# Minibinder variants against a Spirochaetota DinB-like protein

The starting design is an 88-residue minibinder that lays two helices against a largely helical face of its target, a DinB-like domain-containing protein from Spirochaetota.

Target sequence: MSFYTIKNELELFYDTLYEYEDLILQIPKKIIDYRPDTDSWTIREHIAHTADKELSEYITFISSITIQSTVDNDNFLACRKYDLNNIYNILDQIRKTRSLLYKQIKWINQNEWDSIFIGKTTGLRKPLTVWLDNFSNHGHEHLDYIKRNIKIWYEKNFSA

Starting design: DKELYEMLELVQILKAKVEEKYEKVKKKQDDDDDDDDDIDKLLLRLLRKLFRIDKIEFKVLDEIQDYYDKNGGDDDDDDDDARRRRRQ

A model of the two together, with the target as the first chain:
């Protein structure tokens, strides 16, 4: 994956935050906690999971690019500092994580790009480009689920 | 170069001020048990400002990187680097 492609994907990925805002503005608040079926997540659960997963992945990224492990024992409860019941706070956490990632990626030298591998010390590591693609695809996947939930709710409540 | 870093500092100061206001509004909402749509609208408006400030910061960082890429050959040669900086 080329350097231009990665940079463009990161900007497009950050811009999906505007989609979260637009979607939340367009729906009644009761839809946020609507569960389409017993095996599906609510919109709130998708957004909270996105925040949690992206923060966890960012911590792994930071520990991978530093010579010291600065991850506080992989204790994600200590890293979770937002109110899961307030959806705007969850979105703000996603913003912070994505902004931090963008800034870190921006300062990586092009010459070093292909030599960077991301993963836990005792686990399988991935090239940076593969890791970034996985990171963004995960965010897009849950955004698609959110759109699907909204569509299902309107179909059931405003049948055509 | 120096002007770009000054701009970055200003953007970061602005972001910090908006983040502080966001946290104050959030604390008011948490202390008040209300469903106040006005507070929700204010939180959303502040969050949109933070998105925009983040994007501005990204652009300034891109310009700084481009500056070093052009001069990243570490050329302090006879080309009057000081003149270049003043012209931008």
């Amino acid at each position: 994956m080329s350097f231009y492609t990665i940079k463009n994907e990161l900007e497009l990925f950050y811009d999906t935050l505007y989609e979260y805002e637009d979607l939340i503005l367009q729906i009644p608040k009761k839809i946020i906690d609507y569960r389409p079926d017993t095996d599906s997540w609510t919109i709130r659960e998708h957004i909270a999971h996105t925040a949690d997963k992206e923060l966890s992945e960012y911590i792994t990224f930071i520990s991978s690019i530093t010579i010291q492990s600065t991850v506080d024992n992989d204790n994600f409860l200590a890293c979770r500092k937002y109110d899961l019941n307030n959806i705007y706070n969850i979105l703000d956490q996603i913003r912070k994580t994505r902004s931090l990632l963008y800034k870190q990626i921006k300062w990586i030298n092009q010459n070093e790009w292909d030599s960077i591998f991301i993963g836990k010390t005792t686990g399988l590591r991935k090239p940076l480009t593969v890791w970034l693609d996985n990171f963004s695809n995960h965010g897009h996947e849950h955004l698609d689920y959110i759109k699907r939930n909204i569509k299902i709710w309107y179909e059931k409540n405003f049948s055509a | 170069d120096k002007e770009l870093y000054e701009m970055l500092e200003l953007v970061q100061i602005l972001k910090a001020k908006v983040e502080e206001k966001y946290e104050k509004v959030k604390k008011k909402q948490d202390d008040d048990d209300d469903d106040d749509d006005d507070i929700d609208k204010l939180l959303l408006r502040l969050l949109r400002k933070l998105f925009r400030i983040d994007k501005i910061e990204f652009k300034v960082l891109d310009e700084i990187q481009d500056y070093y890429d052009k001069n990243g050959g570490d050329d302090d040669d006879d080309d009057d680097d000081a003149r270049r900086r003043r012209r931008q």

All structures and binding outcomes here are computed, and none is measured.

Binder helix 2 runs the length of the site. Its L43, L44 and L47 cover the target patch around L25, Y88 and L91. Its F51, D54 and F58 lie across target Y14, L17, Y18, R95 and Y102, and its L61, D62 and Q65 reach target K106. Binder helix 1 sits alongside, with E19 paired to target R95 and with Y22, K26 and Q29 facing the target between N86 and D92. Each variant carries one binder mutation and is compared with the current lead, initially this design.

Variant 1. The predicted binding outcome for Y22→F, relative to the starting design, is a gain. On helix 1, the tyrosine hydrogen-bonds to target N89 and the backbone of Y88 and N89, and rests against D92. Phenylalanine gives up those bonds, keeps the D92 contact and settles against Y88. Ring packing is apparently worth more here than a hydroxyl that must shed water to bind. This variant becomes the current lead.

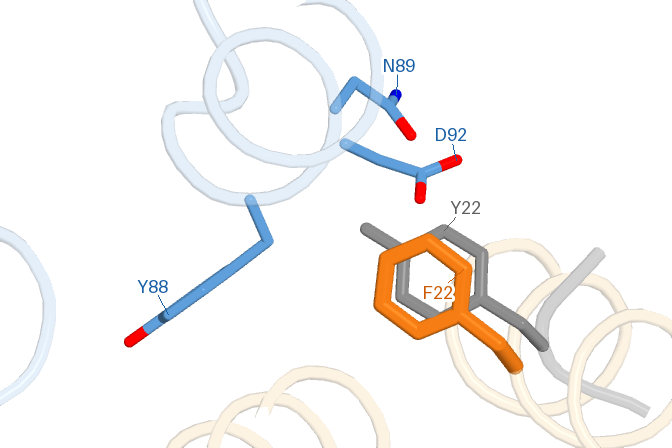
Y22→F beside target Y88, N89 and D92, with the old side chain in gray, the new one in orange and target residues in blue. Each close-up shows one of several predicted models, with close polar atoms joined by dashes; some don't hold up in repeat predictions, and the text doesn't count them.

Variant 2. The binder with K55→S is predicted to be comparable to the current lead, which stays. The helix 2 lysine forms salt bridges with target E11 and D15 and lies against Y14, whereas serine only grazes Y14, D15 and Y18. The bridges seem to contribute little net binding, as is common for charge pairs near solvent.

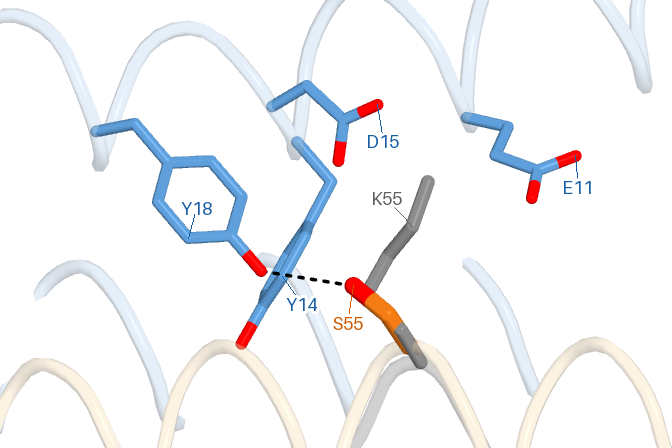
K55→S with target E11, Y14, D15 and Y18.

Variant 3. Modelling places F51→V level with the current lead, and it is not adopted. In the middle of helix 2, phenylalanine contacts target L17, Y18, E21 and R95. Valine keeps all but E21 and picks up Y14, while binder K55 gains contact with Y18. A smaller hydrophobic side chain seems able to cover this patch adequately.

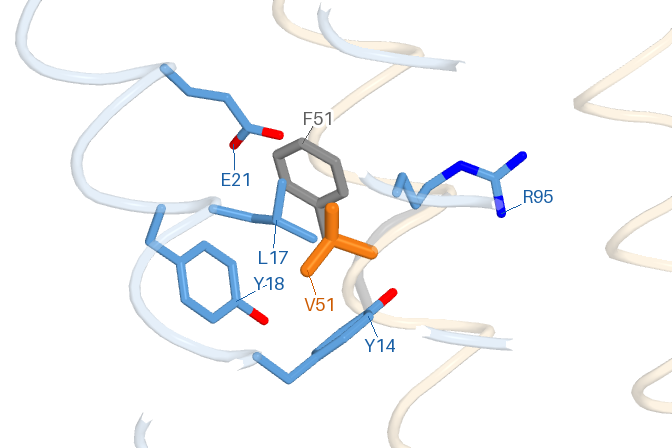
F51→V among target Y14, L17, Y18, E21 and R95.

Variant 4. The mutation D69→E brings no predicted change in binding and is set aside. Both acids, late in helix 2, only brush target Y4, so the extra methylene finds no new partner.

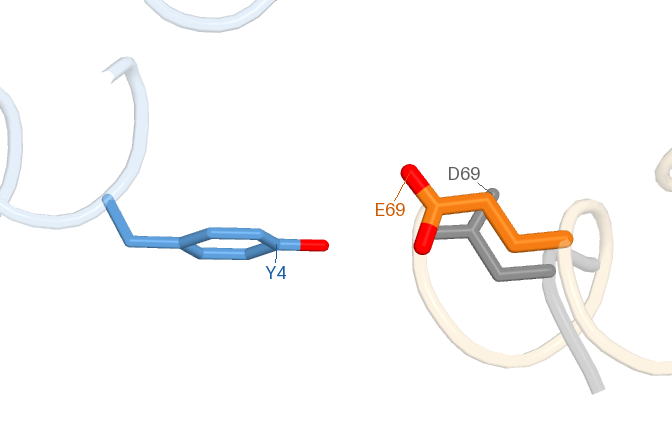
D69→E near target Y4.

Variant 5. The computed effect of D40→E on target engagement is neutral, so the lead keeps D40. Early in helix 2, aspartate forms a salt bridge with target K29 and rests against both K29 and Y88. Glutamate retains only the bridge, which suggests that the close packing is dispensable.

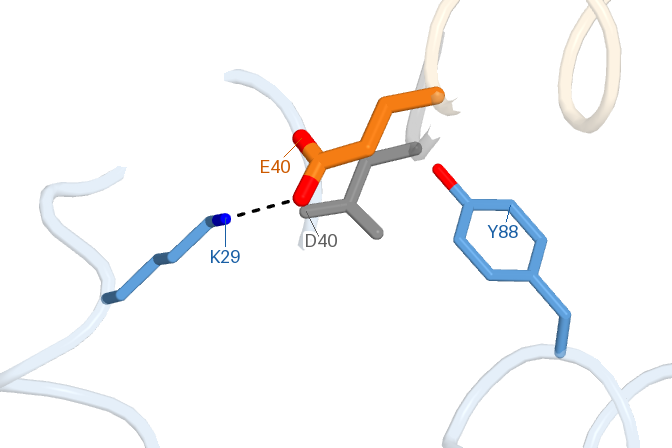
D40→E with target K29 and Y88.

Variant 6. The predicted outcome for F58→D, against the current lead, is a large loss, and it is rejected. The helix 2 phenylalanine spans target Y14, S99 and Y102. Of these, aspartate touches only Y102, though it adds a salt bridge and a backbone hydrogen bond with target K106. Other packing also goes: binder F51 with target Y18, binder E57 with target K103, and binder L61 with target K106. The new polar bonds apparently cannot repay the loss of a broad ring between tyrosines and the loosening around it.

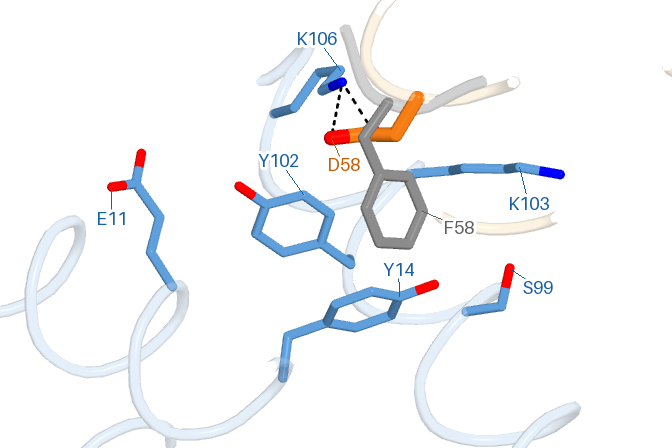
F58→D with target Y14, S99, Y102, K103 and K106.

Variant 7. The binder with D34→E is expected to bind about as well as the current lead, which is retained. In the acidic loop between the helices, aspartate makes a glancing contact with target K29, and glutamate has no lasting partner. There is little interaction here to lose.

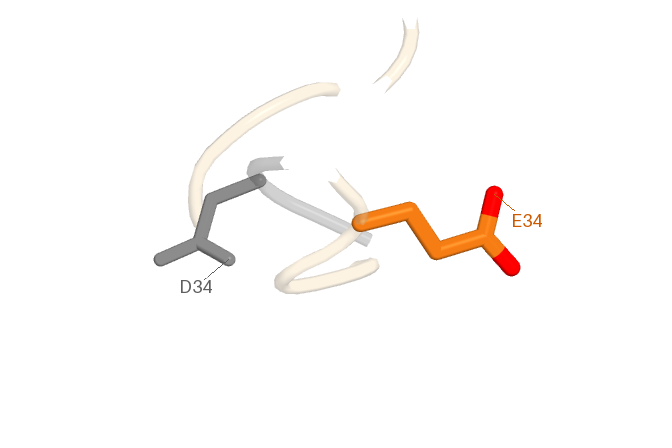
D34→E, with no target residue close enough to be drawn.

Variant 8. Modelling puts F58→I below the current lead, so F58 stays. Isoleucine holds target Y102 but loses Y14 and S99. Binder D62 loses its hydrogen bond to Y102 and gains packing with target K106, and binder F51 gains a backbone hydrogen bond to Y14. Hydrophobicity alone seems insufficient, probably because the branched side chain lacks the ring's reach and flat face.

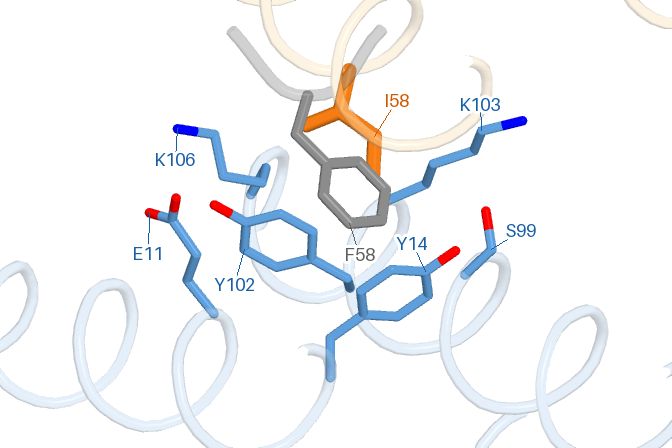
F58→I with target Y14, S99, Y102 and K106.

Variant 9. With D36→G, predicted binding is unchanged, and the mutation is not kept. This loop aspartate has no consistent target partner, and glycine merely skims target K29. Removing a charge and loosening the backbone here leave no evident mark.

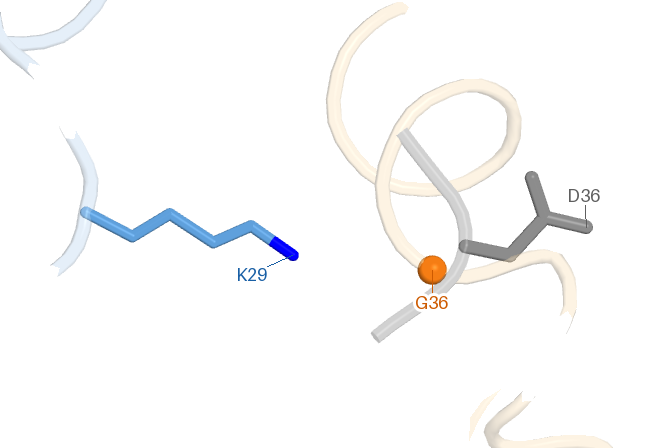
D36→G near target K29.

Variant 10. The computed effect of K26→L on target engagement is an improvement. The helix 1 lysine hydrogen-bonds to target N89 and lies against it, and leucine keeps just the packing. The contacts alone do not explain the gain. Plausibly leucine, a good helix former one turn from binder F22, covers N89 without the cost of desolvating a charge. The current lead now carries F22 and L26.

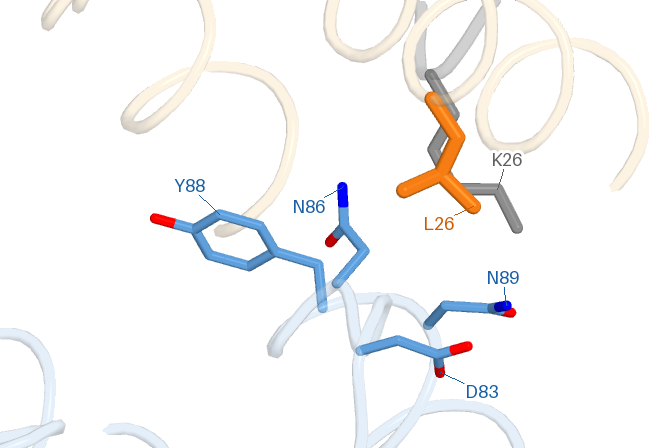
K26→L with target D83, N86, Y88 and N89.

Variant 11. The predicted outcome for D40→E, this time on the lead containing L26, is a wash, and D40 remains. Glutamate preserves the salt bridge to target K29 and the packing with Y88, but drops aspartate's hydrogen bond to Y88. Binder R48 also loses its bridge to target D22. Either acid seems to serve beside K29.

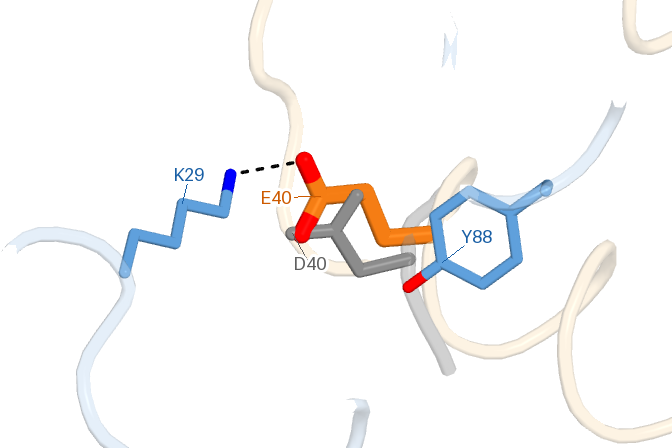
D40→E in the L26 background, with target K29 and Y88.

Variant 12. The binder with F58→I, now alongside L26, is predicted to be weaker than the current lead and is dropped. Contact with target Y14 and S99 again disappears, leaving Y102, and binder D62 again loses its hydrogen bond to Y102. Binder K55 also loses its bridge to target E11. The repeat supports the inference that position 58 needs a ring's breadth.

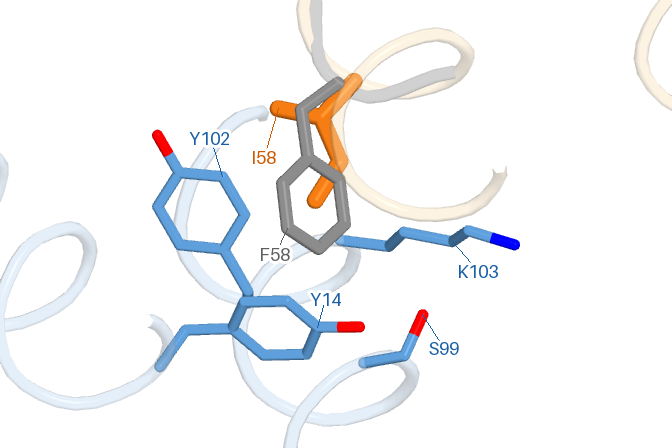
F58→I in the L26 background, with target Y14, S99, Y102 and K103.

Variant 13. Modelling places D54→S far below the current lead, and it is discarded. At the center of helix 2, aspartate sits against target Y14 and R95, hydrogen-bonding to the tyrosine and forming a salt bridge with the arginine. Serine keeps only a hydrogen bond to R95. Binder F51 gains a backbone hydrogen bond to Y14, while binder K55 and Q65 lose target E11 and W107, respectively. The carboxylate probably matters because it ties two target helices together while offsetting the arginine's charge, which a short neutral side chain cannot do.

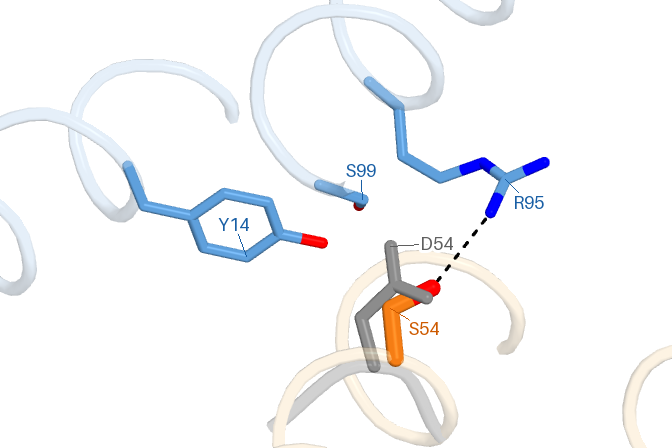
D54→S with target Y14, R95 and S99.

Variant 14. The mutation D30→Q leaves predicted binding where it is, and the lead stands. At the end of helix 1, aspartate hydrogen-bonds to N86 in a target loop, which glutamine only brushes. Binder Q65 also loses contact with target W107. Neither peripheral contact appears essential.

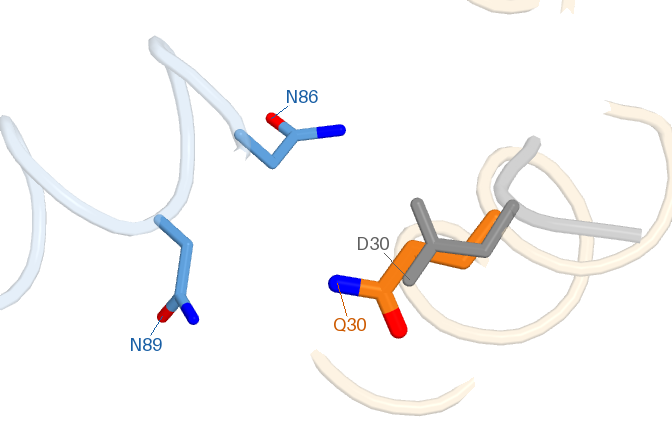
D30→Q with target N86 and N89.

Variant 15. The computed effect of Q65→Y on engagement is negligible, so Q65 is kept. Both side chains lie against target K106 and W107 from helix 2, and with tyrosine, binder L61 loses its K106 contact. The added ring finds no new packing partner, which may be why it brings no benefit.

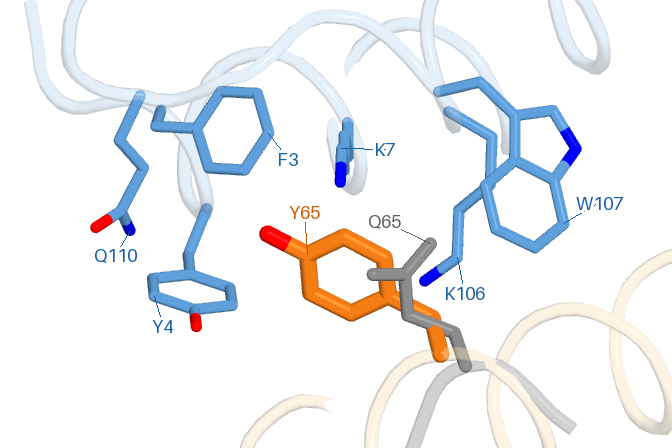
Q65→Y with target F3, Y4, K7, K106, W107 and Q110.

Variant 16. The predicted outcome for R52→A, beside the current lead, is a draw, and it is not carried forward. Arginine and alanine alike only graze target Y18 from helix 2. Binder L44 gains contact with target E21, and binder Q65 loses target W107. The long charged side chain seems to do little at the interface.

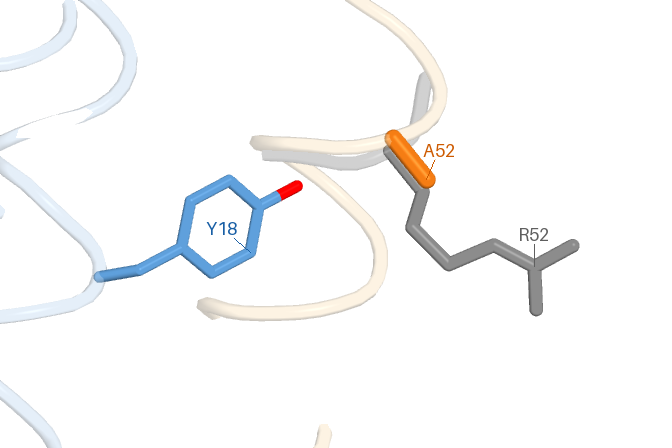
R52→A near target Y18.

Variant 17. The binder with K55→R is expected to match the current lead, which keeps its lysine. Arginine preserves the salt bridges to target E11 and D15 and the contact with Y14, shifting its other packing from E11 to D15. Since serine also makes no difference, position 55 appears tolerant in both size and charge.

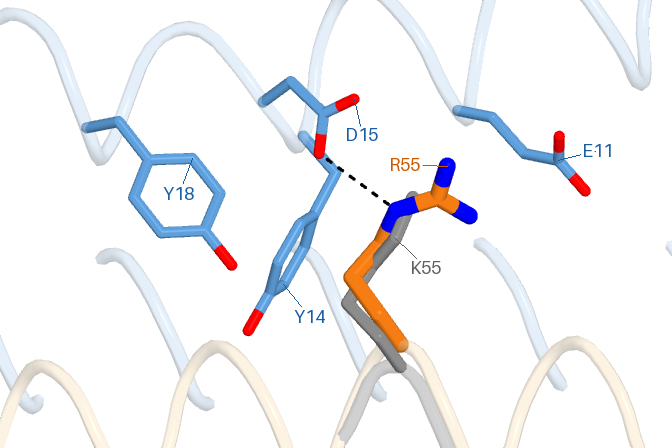
K55→R with target E11, Y14, D15 and Y18.

Variant 18. Modelling sets R86→F level with the current lead, and it is not adopted. In the binder's C-terminal tail, arginine has no persistent target contact, while phenylalanine reaches target W107. Binder D35 gains a salt bridge to target K29, but binder Q65 loses W107. The new contact may simply replace the old one, and pinning a flexible tail may carry its own cost.

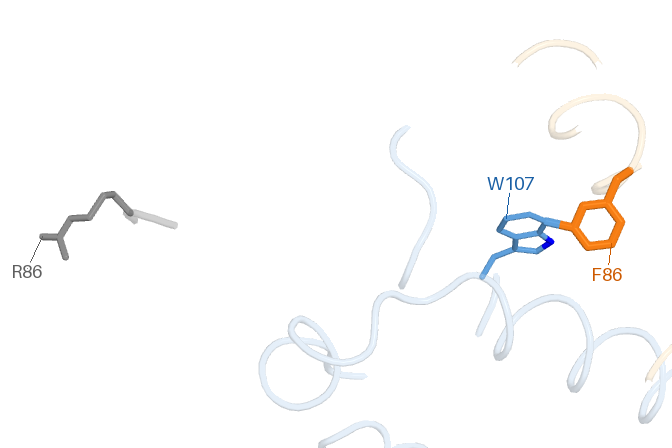
R86→F with target W107, showing the old binder laid onto the new pose.

The best design overall is variant 10, which combines Y22→F and K26→L. It is predicted to bind better than the starting design, and its interface is modelled with confidence.

Final design: DKELYEMLELVQILKAKVEEKFEKVLKKQDDDDDDDDDIDKLLLRLLRKLFRIDKIEFKVLDEIQDYYDKNGGDDDDDDDDARRRRRQ

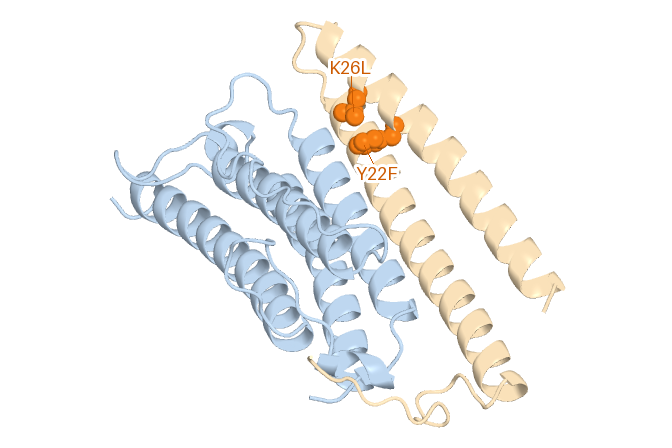
The final complex, with the target in pale blue, the binder in pale orange and the side chains that differ from the start as orange spheres.

For this target, the predictions favor preserving two anchors on binder helix 2: an aspartate at 54 linking target Y14 and R95, and a phenylalanine at 58 spanning target Y14, S99 and Y102. They argue against serine at 54 and against aspartate or isoleucine at 58. On helix 1 they favor nonpolar packing over hydrogen bonds, with phenylalanine at 22 against target Y88 and D92, and leucine at 26 against target N89.

Binder position 51 accepts phenylalanine or valine, position 40 either acid, and position 55 lysine, arginine or serine. Binder leucines 43, 44, 47, 50 and 61 line the interface, but their importance is untested. The mutations tried at binder positions 30, 52, 65 and 69, in the acidic loop and in the tail bring no predicted gain, so these edges look less rewarding than the helix 1 face over target Y88 and N89.